# Tuning a minibinder against a LexA family protein

The target is a LexA family protein from Kiloniella laminariae, possibly a single domain of it. Its site combines strands bearing aromatic side chains with loops that carry several charges.

Target sequence: MFSFISDPKKTRPLFASVSAGFPSPAADHMECALDLNDYLIERPAASFFVRVSGHSMTDAGIYDGDILVVDRSIKPAHKQIVLAVIEGDFTVKYLMEENNCWALVPAHKDYEPIKLTHRTDCQIWGTAVGVIRRLLP

Starting binder, 78 residues: HKRKLNMAIETEYFKDENGELKATVLFEMSLEGDPEGTVIPELPPFKPDDEEMIAFAEEMIKMFKEVYEIRKKKLEAQ

In silico complex, binder last:
């Protein structure tokens, strides 16, 4: 079960910037307290989490075991990363369009694009809006 | 041996850090012997009486079951 921390007492400050040069107090650059649910989930009644399996998106910084935040309320568009279903198989890819020809394009050279033009067996489940990765197993 | 396609949809209840009762819905679809074929969507936590989230969960359940049936038919045709 996944649960994002929503306890206001546990939120952390989000700093607006960190720059080289003279140091400044961190409080001078704070934007707001960070709540990961608020940061990652704009529309809870249209959003869900899914674990990534495989390696087809590593050049986009999405790795096996990552958690994607997927939002179904966003109209799929060119260059977005989407969760799609093809012949009952879930896949995460770039959605790419050129001259009204749509394709699911991997971010990895060893995988092949999947053309969507005239296919009836593809469903876009939503747009990936965030990636969560634990660095300790 | 015929590999088995499994599907499960579970609602979990828990108390959050403020002591409030929350629910989530977990969706699993897995093919025996294929860890890369496992899919585990999960809804964000919600109040059990949140009508908008309940409707969303019902939509997701319907969609997920449709995917399972497609995948099952594909495996049966092989």
């Amino acid at each position: 079960m996944f649960s994002f921390i929503s306890d206001p007492k546990k939120t952390r400050p989000l700093f607006a910037s960190v720059s080289a040069g003279f140091p400044s107090p961190a409080a001078d650059h704070m934007e707001c307290a960070l709540d990961l649910n608020d940061y990652l989930i704009e529309r809870p009644a249209a959003s869900f989490f899914v674990r990534v399996s495989g390696h087809s998106m590593t050049d986009a910084g999405i790795y096996d075991g990552d958690i994607l935040v997927v939002d179904r309320s966003i109209k799929p568009a060119h260059k977005q990363i989407v969760l799609a279903v093809i012949e009952g198989d879930f896949t995460v890819k770039y959605l790419m369009e050129e001259n009204n020809c749509w394709a699911l394009v991997p971010a990895h050279k060893d995988y092949e694009p999947i053309k969507l033009t005239h296919r009836t067996d593809c469903q876009i489940w939503g747009t990936a809006v965030g990636v969560i990765r634990r660095l300790l197993p | 041996h015929k590999r088995k396609l499994n599907m499960a949809i579970e609602t979990e209840y828990f108390k959050d850090e403020n002591g409030e009762l929350k629910a989530t819905v977990l969706f699993e679809m897995s093919l025996e012997g294929d860890p890369e074929g496992t899919v585990i969507p999960e809804l964000p936590p919600f109040k059990p009486d949140d009508e908008e989230m309940i409707a969303f969960a019902e939509e997701m359940i319907k969609m997920f079951k449709e995917v399972y049936e497609i995948r099952k038919k594909k495996l049966e045709a092989q």

The binder meets this site with its third strand and its helix. All structures and binding effects here come from computational prediction, not measurement. Each mutant is built on, and compared with, the best design so far: the baseline. Target residues are marked as such; all others are the binder's.

## Asp16Arg and Leu43Pro

Asp16, in the first strand, has no steady target contact, while loop residue Leu43 grazes target Ser47, Phe48 and Phe49. What do arginine and proline do here?

Prediction: The pair is strongly deleterious. Neither new residue holds a contact, and the pose shifts. Proline may distort the backbone beside the third strand, though the changes are not separated.

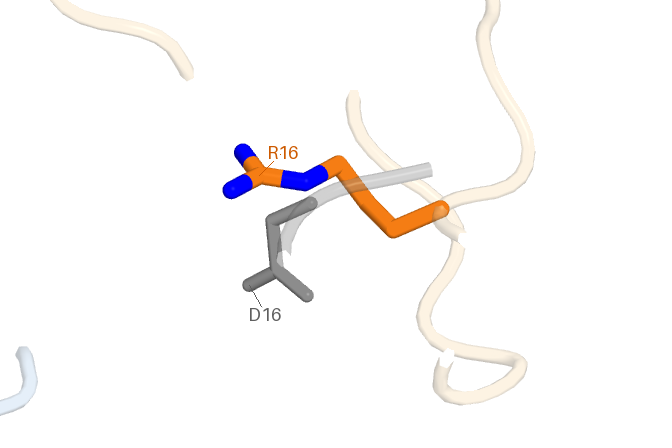
Asp16Arg, with no target residue close enough to draw; close-ups show old side chains gray, new ones orange and target residues blue. Throughout, dashed lines are the polar contacts of just the one model drawn; the text goes by what most predictions agree on, which may be fewer bonds.

## Leu26Gln

Leu26, in the second strand, makes no lasting target contact. Does a polar replacement matter?

Prediction: The mutant underperforms in silico. Gln26 reaches target Met1, but Pro41 loses target Phe48 and Met60 loses target Trp125. Perhaps leucine supports the fold that positions them.

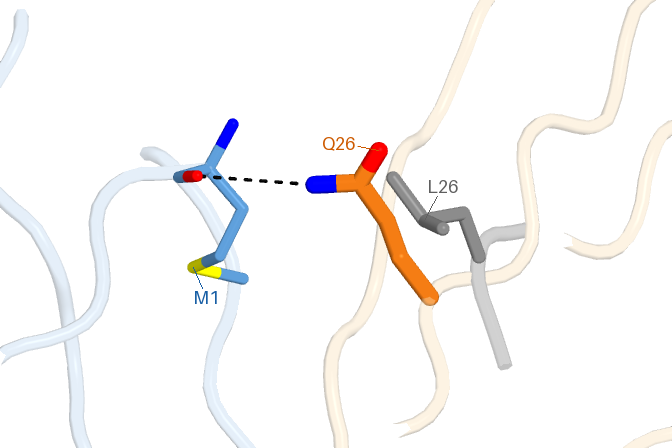
Leu26Gln with target Met1.

## Glu59Leu

On the helix, Glu59 forms a salt bridge with target Arg72. What happens without its charge?

Prediction: The change is neutral. Leu59 only brushes the arginine, so the bridge seems dispensable.

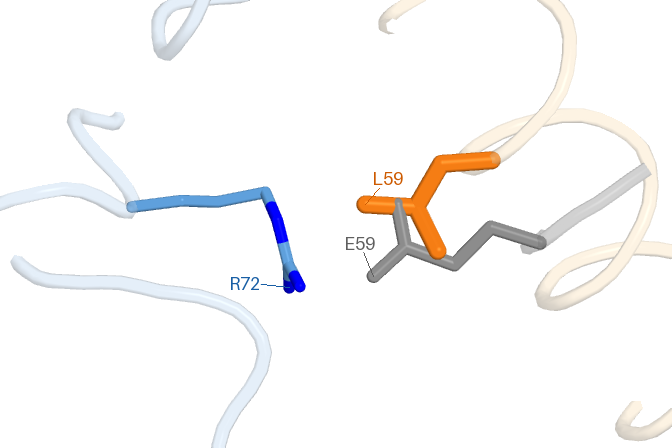
Glu59Leu with target Arg72.

## Glu52Asp

Helix residue Glu52 rests against target Ala45. How does a shorter acid fare?

Prediction: Binding is essentially unchanged. Asp52 hardly reaches the alanine, suggesting that this contact contributes little.

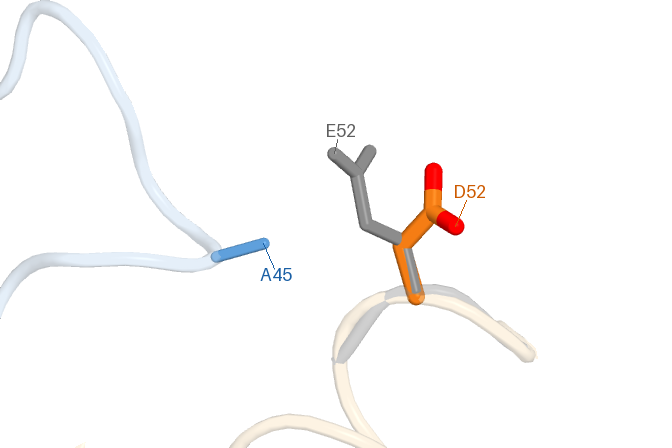
Glu52Asp with target Ala45.

## Phe64Tyr and Arg71Leu

Along the helix, Phe64 packs against target Phe90 and Trp125, while Arg71 touches target Gly88 and forms a salt bridge with target Asp89. What follows from adding a hydroxyl and removing a charge?

Prediction: This mutant binds more weakly. The packing partners remain, but the bridge is gone. That loss, or a hydroxyl in greasy surroundings, could be responsible.

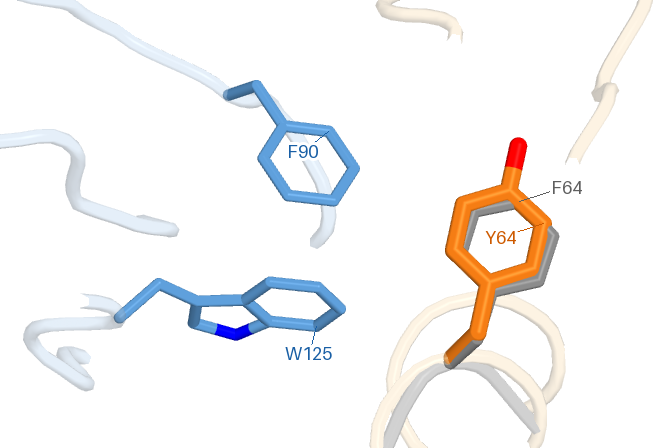
Phe64Tyr with target Phe90 and Trp125.

## Met60Leu and Arg71Asn

Met60, on the helix, lies against target Phe48 and Trp125. What if it becomes leucine while Arg71 trades its bridging charge for an amide?

Prediction: The combination is neutral. Leu60 keeps both aromatic partners, and Asn71 hydrogen-bonds to the backbone of target Gly88. The Arg71 salt bridge appears replaceable.

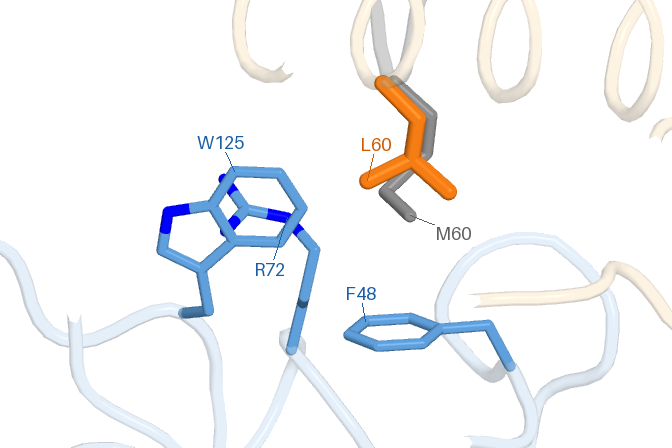
Met60Leu with target Phe48, Arg72 and Trp125.

## Val67Ile

Helix residue Val67 nestles among target Val85, Gly88, Phe90 and Trp125. What does an extra methyl group do?

Prediction: It is deleterious. Ile67 loses target Phe90, suggesting that the larger side chain cannot seat itself as valine does.

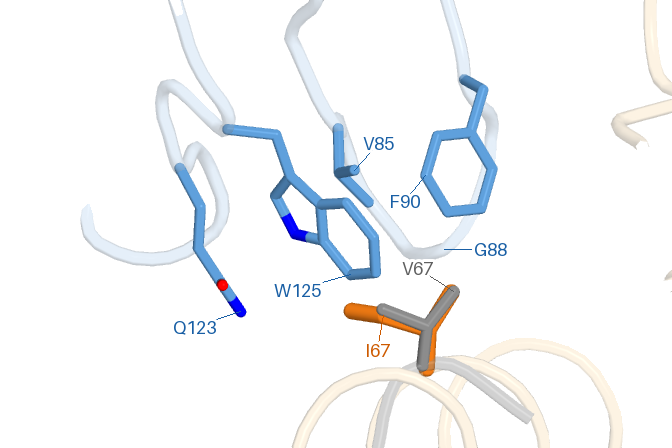
Val67Ile with target Val85, Gly88, Phe90 and Trp125.

## Phe56Gly and Ile70Lys

Phe56 covers target Ala45, Ala46, Ser47 and Arg72; farther along the helix, Ile70 touches target Glu87. How does the binder respond to replacing both?

Prediction: It performs about as well as the baseline. Gly56 barely meets the target and Lys70 finds no steady partner, so neither original side chain looks essential.

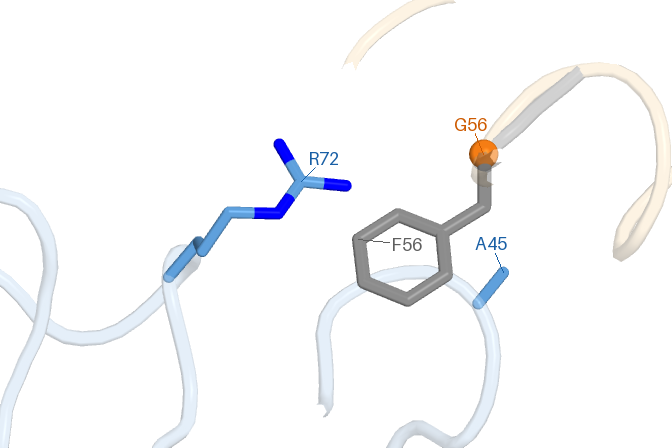
Phe56Gly with target Ala45 and Arg72.

## Glu12Asp and Ile70Met

Glu12, in the first strand, has no regular target partner, and Ile70 leans on target Glu87. What do these conservative swaps bring?

Prediction: The effect is neutral, although the pose moves. Asp12 remains unengaged and Met70 touches target Glu87 and Gly88, consistent with a permissive position 70.

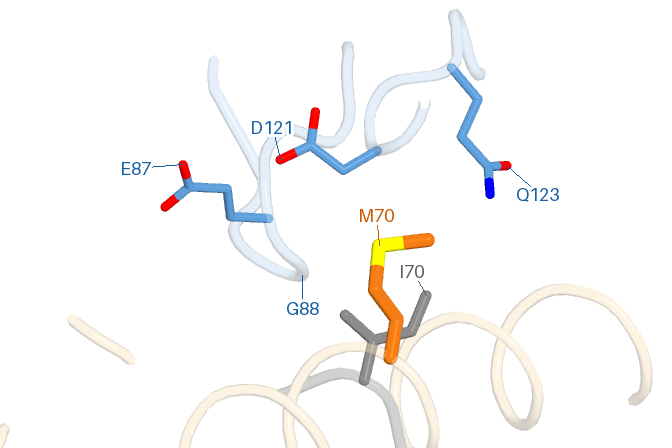
Ile70Met with target Glu87 and Gly88.

## Glu42Ile and Phe56His

Glu42, in the third strand, pairs backbone to backbone with target Phe49. Phe56 packs against target Ala45 through Ser47 and Arg72. How do isoleucine and histidine compare?

Prediction: The mutant outperforms in silico, and both changes enter the baseline. In a shifted pose, Ile42 keeps the pairing, while His56 hydrogen-bonds to target Arg72 and the backbone of target Ala45 and Ser47. A polar ring plausibly suits this polar edge, though either change could contribute.

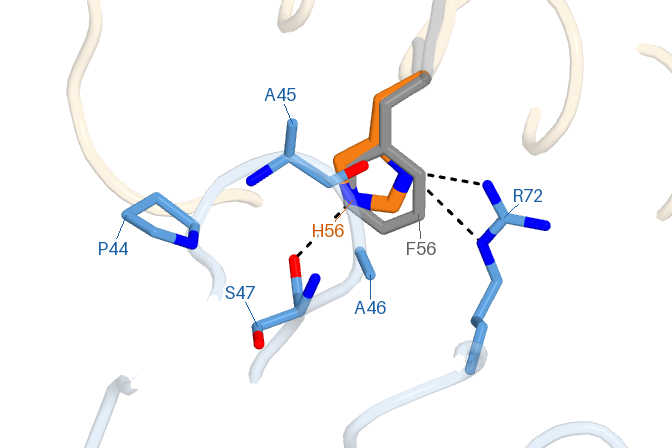
Phe56His with target Ala45, Ala46, Ser47 and Arg72.

## Ile40Glu

Ile40, in the third strand, only skims target Phe49 and Val50. What does an acid do here?

Prediction: The change is beneficial and is carried forward. Glu40 skims the same residues, so the contacts do not explain the gain.

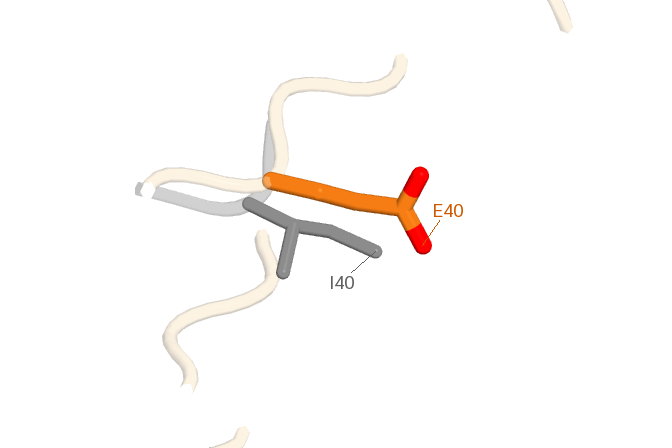
Ile40Glu, with no target residue near enough to draw.

## Lys15Tyr and Glu52Gln

Lys15, in the first strand, has no steady target contact, and Glu52 now just grazes target Ala45. What if both lose their charges?

Prediction: Binding weakens. Tyr15 brushes target Pro8 and Gln52 stays marginal. Elsewhere, Pro41 and Met60 lose aromatic partners, hinting at an indirect effect.

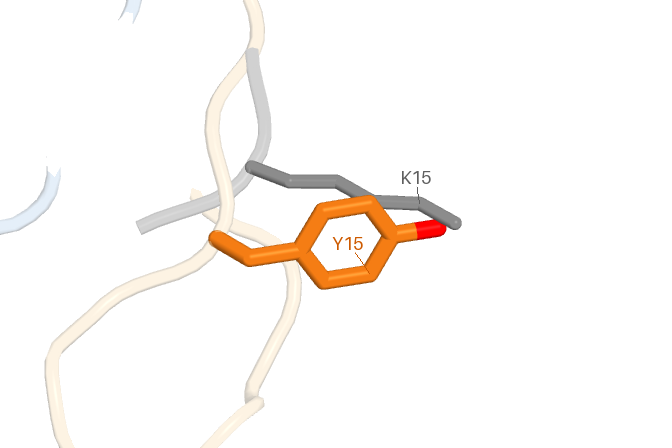
Lys15Tyr, with no target residue within drawing range.

## Glu36Asp and Pro41Ala

Loop residue Glu36 makes a backbone hydrogen bond to target Ser53, and Pro41, in the third strand, touches target Phe48. How do smaller residues fare?

Prediction: Together they are neutral. Asp36 loses the bond, Ala41 touches target Val50 instead, and Glu40 pairs with the backbone of target Arg51. Gains and losses may cancel.

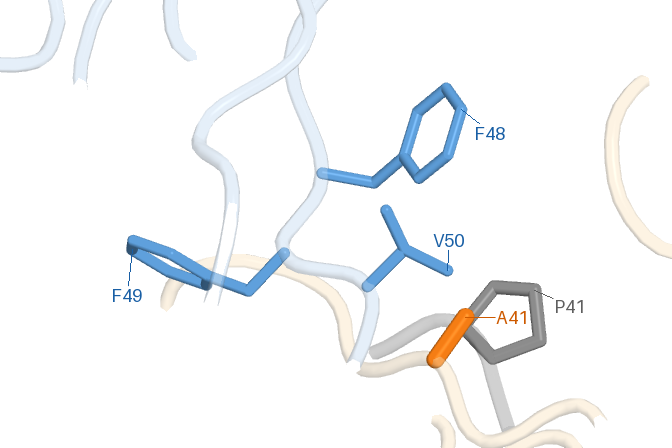
Pro41Ala with target Phe48, Phe49 and Val50.

## Val39Leu and Lys74His

Val39, in the third strand, packs against target Phe90. Near the helix end, Lys74 forms salt bridges with target Glu87 and Asp89. What comes of changing both?

Prediction: The mutant underperforms in silico. Leu39 keeps its partner, but His74 makes neither bridge and the pose shifts. Lost charge or added bulk could be the cause.

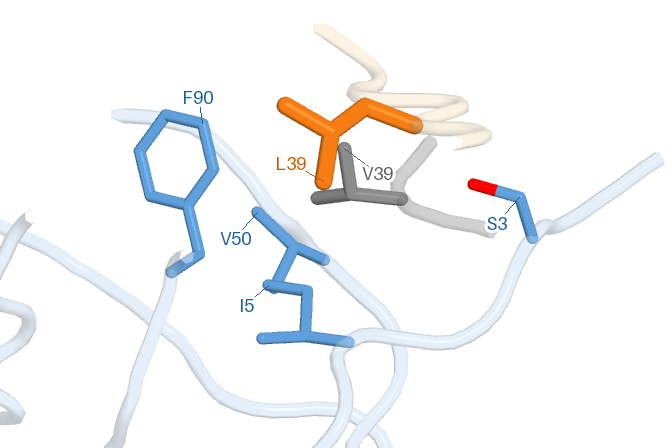
Val39Leu with target Val50 and Phe90.

## Glu59Arg and Met60Lys

Both helix residues touch target Arg72, and Met60 also meets target Phe48 and Trp125. What happens when both become positive?

Prediction: The pair is severely deleterious, and no reliable binding pose emerges. Repulsion from target Arg72 and burial of a charge against aromatic rings are plausible reasons.

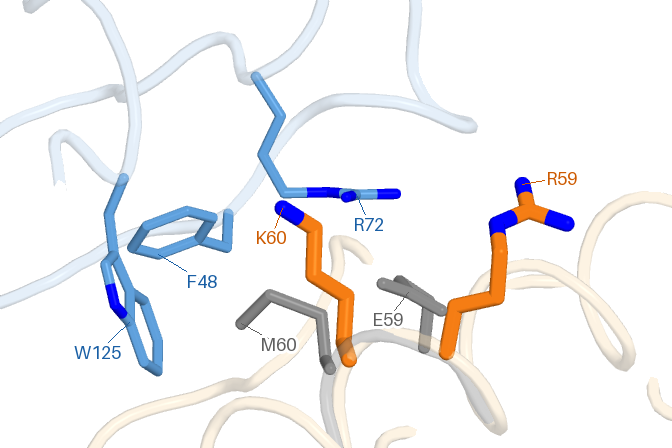
Met60Lys and Glu59Arg, laid onto the baseline pose, with target Phe48, Arg72 and Trp125.

## Gly37Lys and Pro41Ile

Loop residue Gly37 has no steady target contact, while Pro41 touches target Phe48. What do larger side chains do?

Prediction: This mutant binds more tightly and becomes the baseline. Lys37 forms a salt bridge with target Asp89, and Ile41 packs against target Phe48, Val50 and Trp125. Glu40 also pairs with the backbone of target Arg51. Charge matching, fuller packing and longer strand pairing may all help.

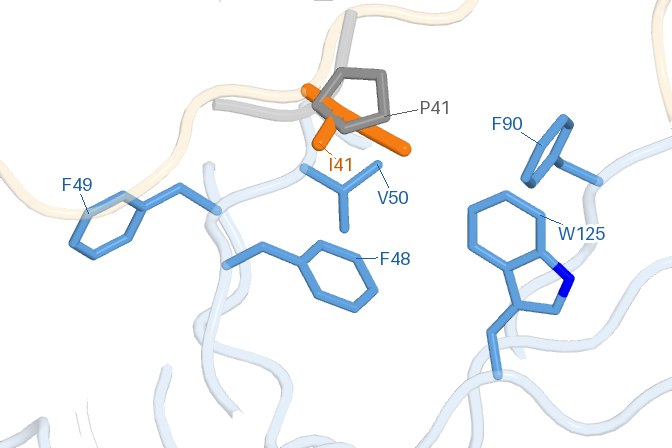
Pro41Ile with target Phe48, Val50 and Trp125.

## Ile42Glu

Ile42 pairs with the backbone of target Phe49. What does restoring the original glutamate do?

Prediction: The reversal is neutral, so isoleucine stays. Glu42 keeps the pairing and also touches target Phe49. The backbone seems to matter most here, pointing to His56 as the likelier source of their earlier joint gain.

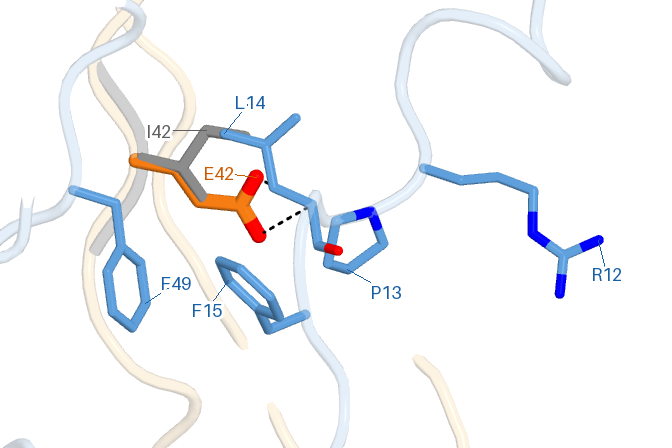
Ile42Glu with target Arg12, Leu14 and Phe49.

## Glu36Asp and Ile70Val

Glu36 now barely reaches target Ser53, while Ile70 touches target Glu87 and Gly88. Does shortening both matter?

Prediction: The mutant matches the baseline in silico. Both residues keep their partners despite a shifted pose, suggesting that their length is unimportant.

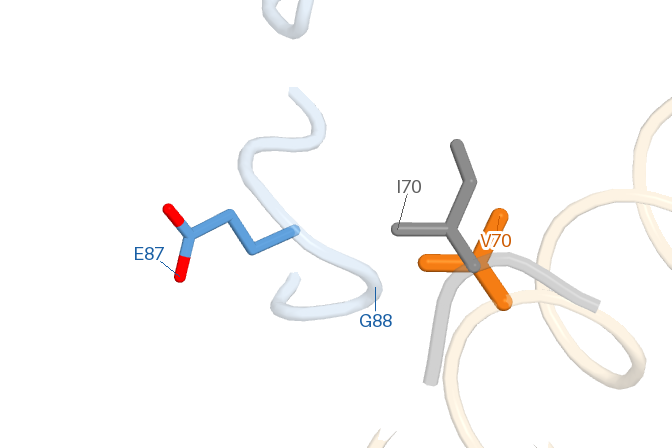
Ile70Val with target Glu87 and Gly88.

## Pro35Tyr and Val39Trp

Loop residue Pro35 grazes target Ser53, and Val39 sits against target Phe90. How do large aromatics fare?

Prediction: They are deleterious. Tyr35 remains peripheral, while Trp39 spreads across target Val50, Ser53 and Phe90 through Val92. The pose shifts, and Arg71 and Lys74 lose hydrogen bonds to the target backbone. The added bulk may displace the helix.

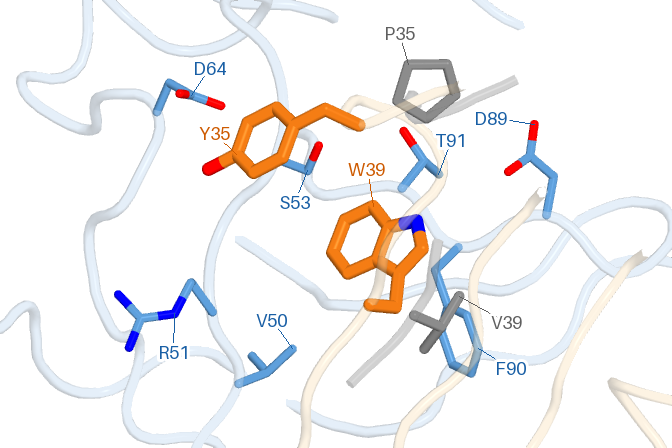
Val39Trp and Pro35Tyr with target Val50, Ser53, Asp64 and Phe90.

## What this target wants

The best design carries Gly37Lys, Ile40Glu, Pro41Ile, Glu42Ile and Phe56His. It is predicted to bind far more tightly than the starting binder, with a confidently modelled interface.

Final sequence: HKRKLNMAIETEYFKDENGELKATVLFEMSLEGDPEKTVEIILPPFKPDDEEMIAHAEEMIKMFKEVYEIRKKKLEAQ

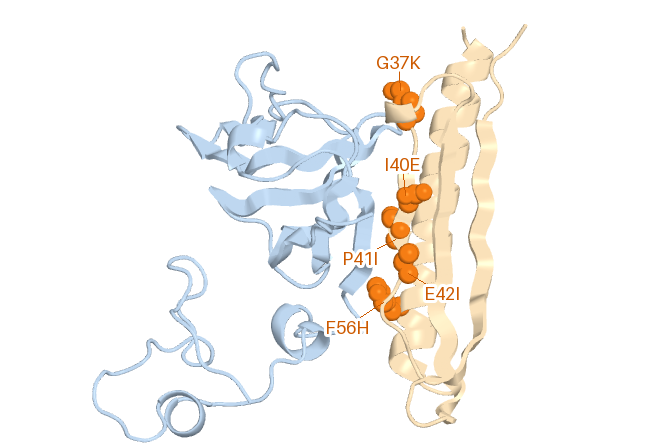
The final complex, with the target pale blue, the binder pale orange and changed side chains as orange spheres.

The predictions favor a strand that pairs through binder positions 40 and 42 with the backbone of target Arg51 and Phe49. Beside it, hydrophobic Val39, Ile41, Met60, Phe64 and Val67 cover the target patch around Phe48, Phe90 and Trp125. Leucine also appears acceptable at 60.

Around that core, they favor matched polar groups: His56 against the target backbone at Ala45 and Ser47, Glu40 beside target Arg51, and Lys37 and Lys74 facing the acidic target Glu87 and Asp89. Binder positions 36, 52 and 70 look tolerant.

They disfavor enlarging Val67 or making Leu26 polar. From paired changes, and so less certainly, they also warn against bulk at 39, proline at 43, tyrosine at 64, losing Lys74, and positive charges at 59 and 60.